Interviewer: The target is a histidine kinase from Actinomycetaceae, possibly a single domain of it: MSDAPAILPVDLDRIERALRDVGTHPRPSASNPTQLQVRLGSDLFFVSLSEGDDPWLTVSAARLITRLFSRQAGTLIERANQWNAQRVTPTAFVQTDAQDRSFVFTRLRVSTAHGLSDAQLRTNVNVGLKGGRQALDFIDGVSQPPATTAPTSQRAESDDVS

The starting binder is a nanobody, numbered sequentially rather than by an antibody scheme: QVQLQESGGGLVQAGGSLRLSCAASERLDSLSLMGWFRQAPGREREFLAQIVIWNGATYYAESVKDRTTISRDNAKNTVYLEMNNLNADDTGIYFCAAIRFDIDSFSVEYKYWGQGTQVTVSS

Predicted starting complex, target first:
Amino acid sequence: MSDAPAILPVDLDRIERALRDVGTHPRPSASNPTQLQVRLGSDLFFVSLSEGDDPWLTVSAARLITRLFSRQAGTLIERANQWNAQRVTPTAFVQTDAQDRSFVFTRLRVSTAHGLSDAQLRTNVNVGLKGGRQALDFIDGVSQPPATTAPTSQRAESDDVS
Amino acid sequence: QVQLQESGGGLVQAGGSLRLSCAASERLDSLSLMGWFRQAPGREREFLAQIVIWNGATYYAESVKDRTTISRDNAKNTVYLEMNNLNADDTGIYFCAAIRFDIDSFSVEYKYWGQGTQVTVSS
Repeated sequence: MSDAPAILPVDLDRIERALRDVGTHPRPSASNPTQLQVRLGSDLFFVSLSEGDDPWLTVSAARLITRLFSRQAGTLIERANQWNAQRVTPTAFVQTDAQDRSFVFTRLRVSTAHGLSDAQLRTNVNVGLKGGRQALDFIDGVSQPPATTAPTSQRAESDDVS
Repeated sequence: QVQLQESGGGLVQAGGSLRLSCAASERLDSLSLMGWFRQAPGREREFLAQIVIWNGATYYAESVKDRTTISRDNAKNTVYLEMNNLNADDTGIYFCAAIRFDIDSFSVEYKYWGQGTQVTVSS
């Protein structure tokens, strides 16, 4: 006979355990005690819990875009907009540095004000991690873009973003 | 905050090589990106090389990529710049710099800078 899953307050120890349970190796940040870091392949994720009465679980990722055809900021922004239009979470953002190199960031945020079960916490961290990798891959051009099978859609709209 | 200290500058003969070190006051894995820049007299600061700390990927300015290597030693919290076939145009102050990503701001600006080390190339 098993008990129903308990809804409990979320803390950093529970987040760390959930991250280990989904097969990752979280490490505390030396500069921010409320933040954990996770590597998945060549990508780095940041996982944190905000302070206060309504704490937020945040799962973020960052990737420097190195592929030549993916380096144009307008193309990356267009693909990020496609991702954000098709997916509820995580949200994707593009930033360009002073050397015209582009980074893609992702972010999942979940309120923990009412607590989470262990299963809910594992699900949310996993969505942030796997969904983040999927977003980074899609925007970087590693994964296949959505199908464009509408041959009559020759409109004069610009897809460039500035 | 993070302190960066460059070393290994000085006088170098044309055609020679340099190896610069940048020691960080924290573990390198607390940083996201590190890079090397230089500034010749009367010129703007110029990007040379960058390394992504968590995966080791490297990127180089086109003008120097054929003769430049950035590398790291995590155990020593140190990043290195090696440059070969030096000429007079390589004279300048060389700076180490770093970015630490923040999940709240997503800043990609180099915020942490060393004081720089002078490299002078003589004929």

Where does it sit?

Designer: Across the target's beta strands around Phe46, Phe103 and Phe105, and against nearby loops. Every structure and outcome here is computed, with nothing measured in a laboratory.

Interviewer: Taking that nanobody as the current lead, what does p.Phe101Tyr do in CDR3?

Designer: Phe101 rests against target Phe46, Ala62, Phe103 and Phe105. The mutation is computed to be unfavorable, and no reliable pose emerges. This hydrophobic patch probably accommodates a hydroxyl poorly.

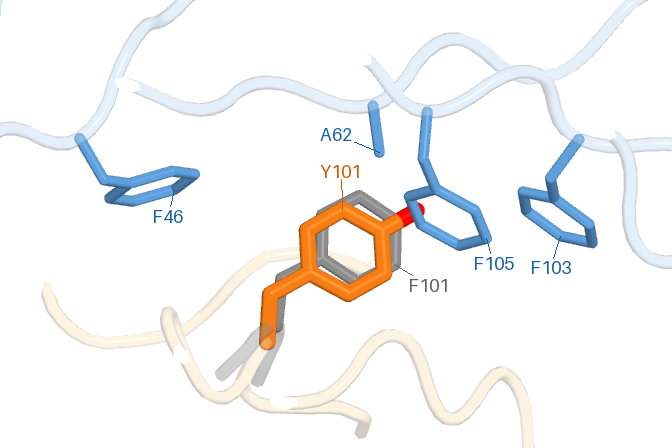
Binder p.Phe101Tyr, with the old side chain gray, the new one orange, and target Phe46, Ala62, Phe103 and Phe105 blue. Here and below, any dashes link polar atoms that lie close in one sampled model; the text follows the consensus of the predictions, so the two can differ.

Interviewer: And next door, p.Arg100Met?

Designer: Arg100 touches and hydrogen-bonds to target Ser31. The change is predicted to be neutral. Methionine keeps the contact without the bond, which seems dispensable, and binder Val108 loses contact with target Gln95. Only improvements are carried forward.

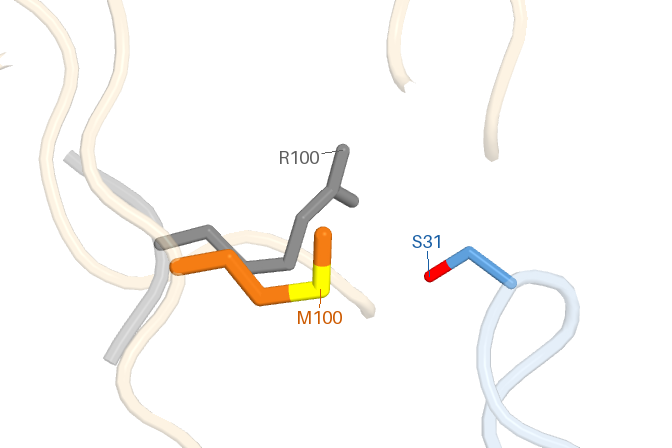
Binder p.Arg100Met beside target Ser31.

Interviewer: What about p.Ile103Leu together with p.Val108Gln?

Designer: In CDR3, Ile103 contacts target Phe46, Thr58 and Ser60, while Val108 meets target Gln95, Asp97, Phe103 and Phe105. The modelled interface deteriorates, leaving the placement uncertain. Altered branching or added polarity could be responsible, but their effects cannot be separated.

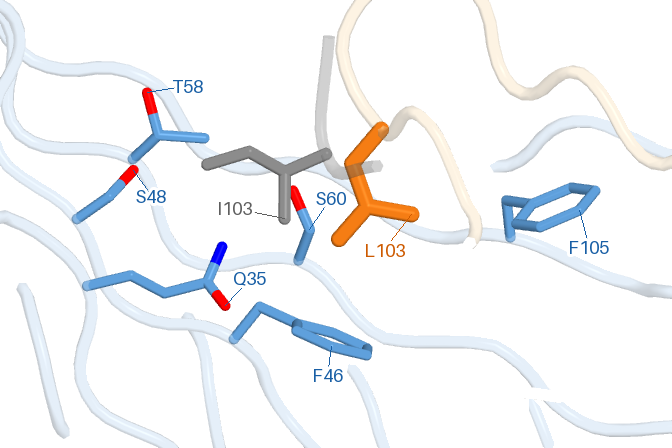
Binder p.Ile103Leu near target Phe46, Thr58 and Ser60.

Interviewer: How does p.Phe106Tyr fare?

Designer: Phe106, also in CDR3, lies against target Ser60, Phe105 and Arg107. Predicted affinity rises, and this variant becomes the current lead. Tyrosine keeps those contacts, reaches target Phe46 and Phe93, hydrogen-bonds to Ser60 and makes a backbone hydrogen bond to Gln95. Its hydroxyl likely suits a spot where a polar partner borders aromatic rings.

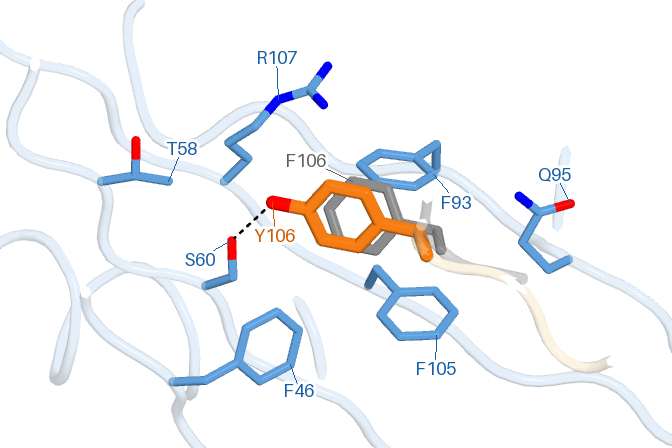
Binder p.Phe106Tyr among target Phe46, Ser60, Phe93 and Gln95.

Interviewer: And p.Tyr106Pro?

Designer: It replaces the ring and hydroxyl making those contacts, and the modelled interaction gets weaker. Proline retains only the backbone bond to target Gln95 and contact with Phe105, so lost packing is a plausible cause.

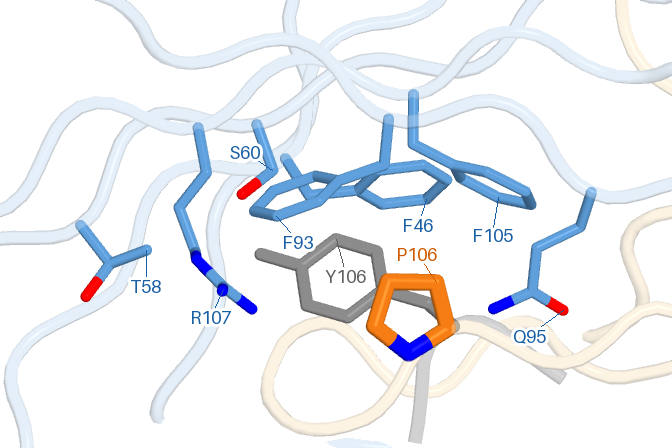
Binder p.Tyr106Pro with target Ser60, Gln95 and Phe105.

Interviewer: In CDR1, what does p.Arg27Leu do?

Designer: Binder Arg27 sits near another positive charge, the target's own Arg27. Predicted affinity holds about level. Leucine makes no lasting contact, and binder Asp29 gains a salt bridge to target Arg39. The like charges apparently cost little.

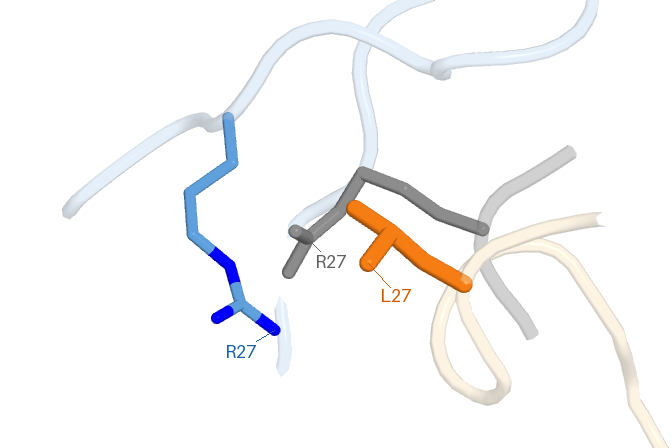
Binder p.Arg27Leu opposite target Arg27.

Interviewer: What happens with p.Arg100Pro?

Designer: Arg100 still hydrogen-bonds to target Ser31. This mutation is predicted to be strongly deleterious, with no dependable pose. Since methionine is tolerated, proline's backbone constraint is a likelier cause than the missing bond.

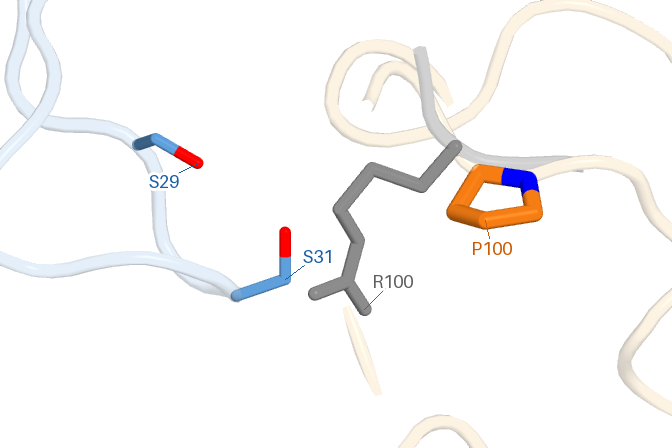
Binder p.Arg100Pro near target Ser29 and Ser31.

Interviewer: And p.Ile53Val, in CDR2?

Designer: Ile53 only grazes target Arg39. The modelled interface is about as good as before. Valine has no consistent partner, suggesting a peripheral position.

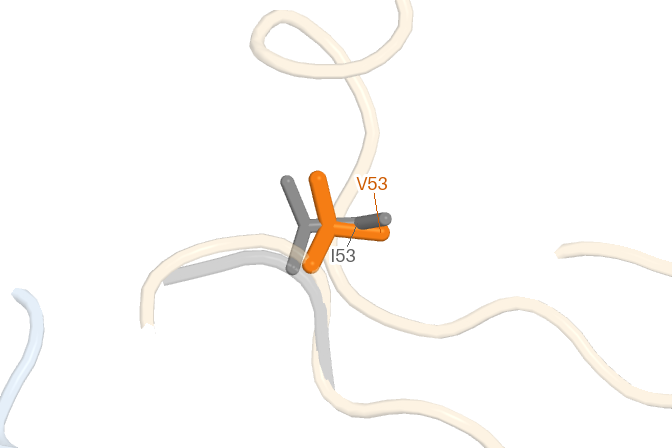
Binder p.Ile53Val, with no target residue near enough to draw.

Interviewer: What of p.Tyr106Lys?

Designer: Tyr106 spans the target's aromatic patch, Ser60 and Arg107. Predicted affinity falls. Lysine touches target Phe93 and Gln95 but brings positive charge near Arg107, and the pose shifts. Binder Phe101 loses target Phe46, while binder Ile103 trades target Thr58 for Phe105. Repulsion may compound the loss of the ring.

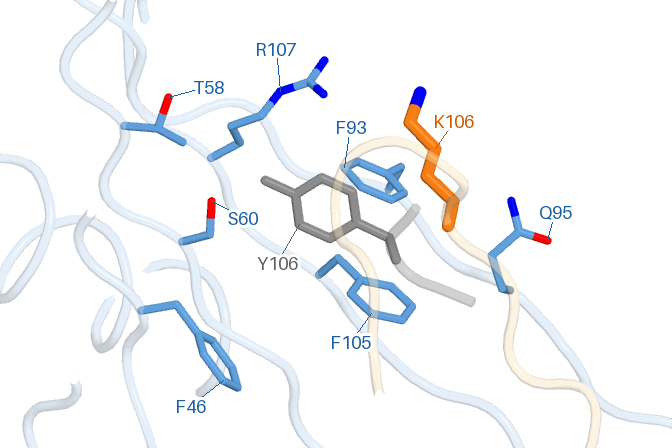
Binder p.Tyr106Lys with target Phe93, Gln95 and Arg107.

Interviewer: How about p.Asp29Glu, in CDR1?

Designer: Asp29 forms a salt bridge with target Arg27. The computed effect is neutral. Glutamate merely brushes target Arg27, Gln37 and Arg39, so the bridge seems to contribute little.

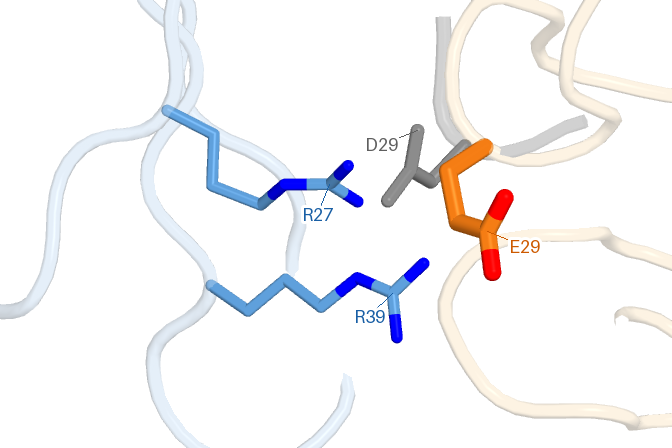
Binder p.Asp29Glu near target Arg27 and Arg39.

Interviewer: And p.Trp54Thr, in CDR2?

Designer: Trp54 lies against target Arg39, Asp43 and Leu44 and hydrogen-bonds to the backbone of Ser42. The modelled interface deteriorates sharply, and the nanobody cannot be placed with confidence. Threonine is probably too small to cover that surface or reach that backbone.

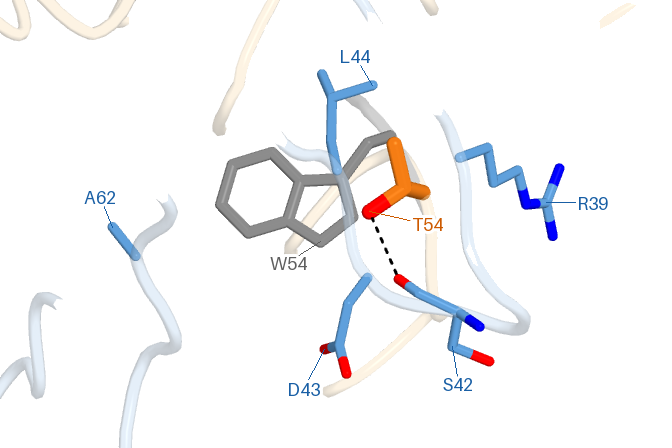
Binder p.Trp54Thr with target Arg39, Ser42, Asp43 and Leu44.

Interviewer: What does p.Asp29Gln do?

Designer: It removes the charge paired with target Arg27, and predicted affinity hardly moves. Glutamine only skims target Gln37 and Arg39, again suggesting an optional salt bridge.

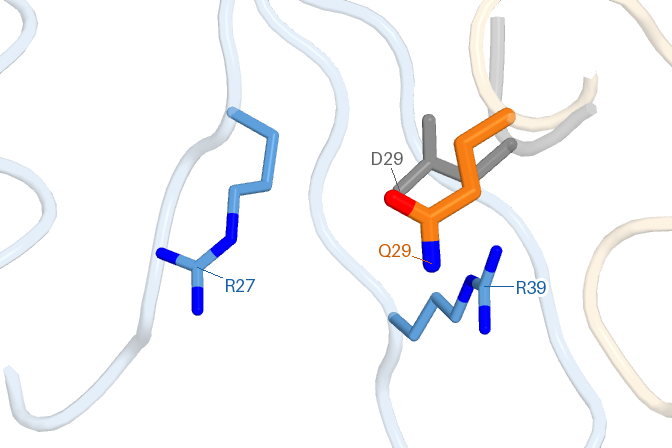
Binder p.Asp29Gln near target Arg27 and Arg39.

Interviewer: And p.Phe101Asn?

Designer: Phe101 nestles among target Phe46, Ala62, Phe103 and Phe105. The mutation is computed to be highly unfavorable, yielding no trustworthy pose. Together with the tyrosine variant, this suggests a need for a large, wholly nonpolar side chain.

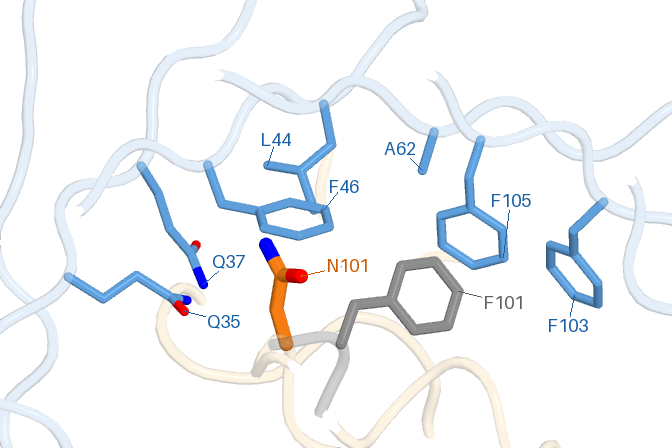
Binder p.Phe101Asn, laid onto the earlier design's pose, with target Phe46, Ala62, Phe103 and Phe105.

Interviewer: How does p.Ile103Val fare?

Designer: In the current lead, Ile103 touches target Phe46 and Thr58. The modelled interaction gets stronger, so valine is kept. It preserves both contacts and adds target Ser48 and a backbone hydrogen bond to Gln35. The smaller side chain may let the loop settle closer.

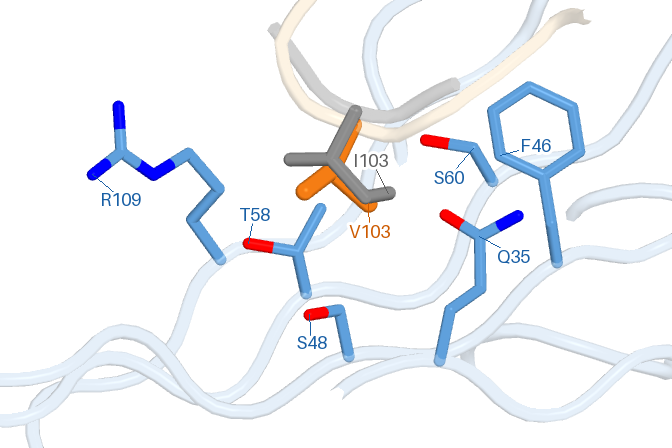
Binder p.Ile103Val among target Gln35, Phe46, Ser48 and Thr58.

Interviewer: And p.Val103Pro?

Designer: Valine supplies that packing and the bond to target Gln35. With proline, predicted affinity falls steeply. Only glancing contacts with target Gln35, Ser48, Thr58 and Ser60 remain. Proline lacks an amide hydrogen and restricts the backbone, either of which could explain it.

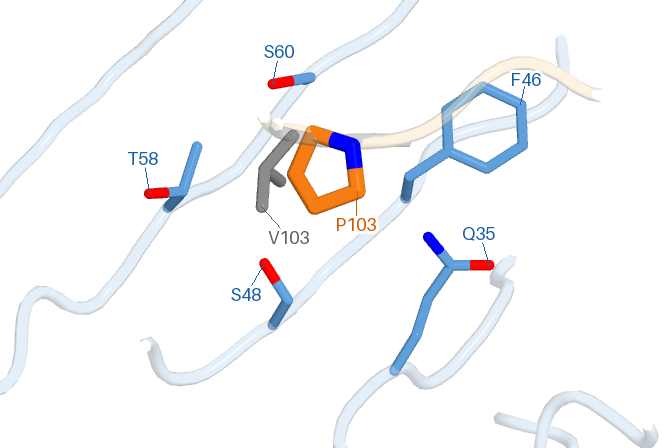
Binder p.Val103Pro with target Gln35, Ser48, Thr58 and Ser60.

Interviewer: What about p.Tyr106Gly?

Designer: Tyr106 contacts target Phe46, Phe93, Phe105 and Arg107 and bonds to Ser60 and Gln95. The modelled interaction gets much weaker. Glycine scarcely reaches target Phe93, Gln95 and Phe105. Binder Val103 exchanges target Ser48 and Thr58 for Ser60, and binder Trp54 loses target Asp43, though binder Asp104 gains a backbone bond to target Arg107. The ring probably helps position the loop.

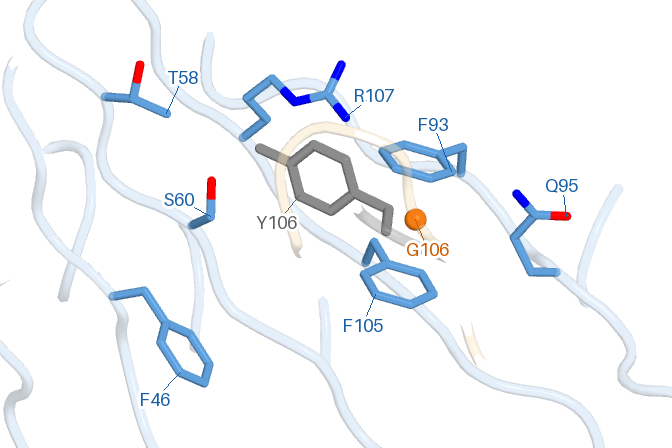
Binder p.Tyr106Gly with target Phe93, Gln95 and Phe105.

Interviewer: And p.Tyr106Val?

Designer: Starting from the same tyrosine contacts, it is predicted to be severely deleterious. Valine keeps just target Phe105 and the backbone bond to Gln95, and binder Val103 loses target Thr58. Hydrophobicity without reach appears insufficient.

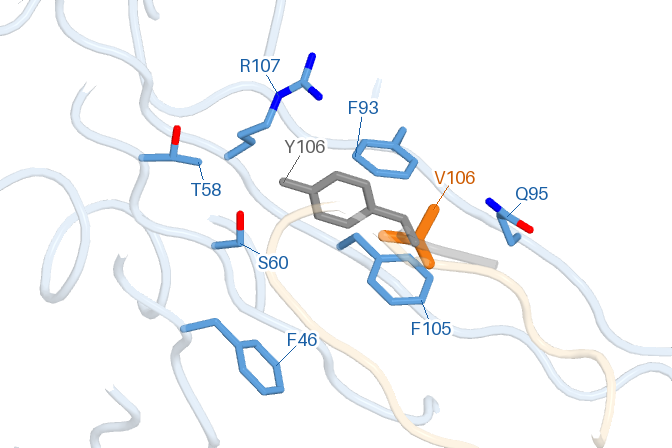
Binder p.Tyr106Val with target Thr58, Gln95 and Phe105.

Interviewer: What do p.Ser105Asp and p.Lys111Arg do together?

Designer: Neither Ser105 nor Lys111, both in CDR3, has a stable target contact. The modelled interface improves, and both mutations are kept. The new residues also lack stable contacts, although binder Asp102 gains a hydrogen bond to target Asn32. Direct contacts do not explain the gain, and neither mutation can be credited alone.

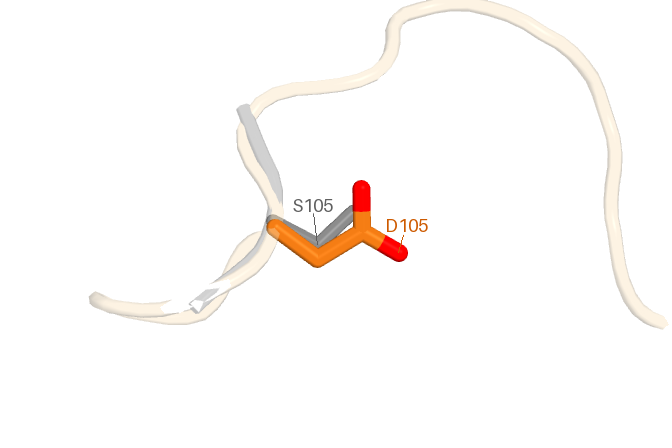
Binder p.Ser105Asp, with no target residue near enough to draw.

Interviewer: Which design is best overall?

Designer: The one carrying p.Ile103Val, p.Ser105Asp, p.Phe106Tyr and p.Lys111Arg. Its interface is confidently modelled and computed to be far more favorable than the starting one.

Its sequence is: QVQLQESGGGLVQAGGSLRLSCAASERLDSLSLMGWFRQAPGREREFLAQIVIWNGATYYAESVKDRTTISRDNAKNTVYLEMNNLNADDTGIYFCAAIRFDVDDYSVEYRYWGQGTQVTVSS

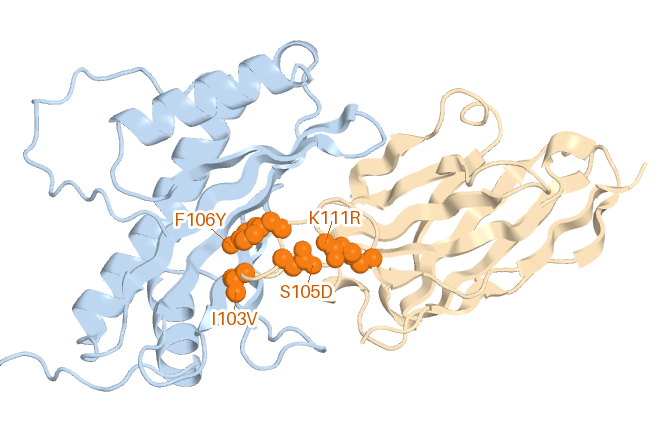
The final complex, target pale blue and binder pale orange, with side chains that differ from the start as orange spheres.

Interviewer: What does this target want from a binder?

Designer: The predictions favor a CDR3 fitted to the aromatic face of the target's strands. On the binder, that means a nonpolar ring at Phe101, a compact branched Val103, and Tyr106, which combines broad packing with a hydrogen bond to target Ser60. In CDR2, they favor bulky Trp54 against target Arg39, Asp43 and Leu44. Binder Val108 also packs into the interface, though its contribution is not isolated, and binder Asp105 and Arg111 are supported only as a pair.

Binder positions 27, 29 and 53 appear tolerant, and 100 accepts methionine. The predictions argue against proline at 100, 103 or 106, added polarity at 101, a small residue at 54, and a small or positively charged one at 106.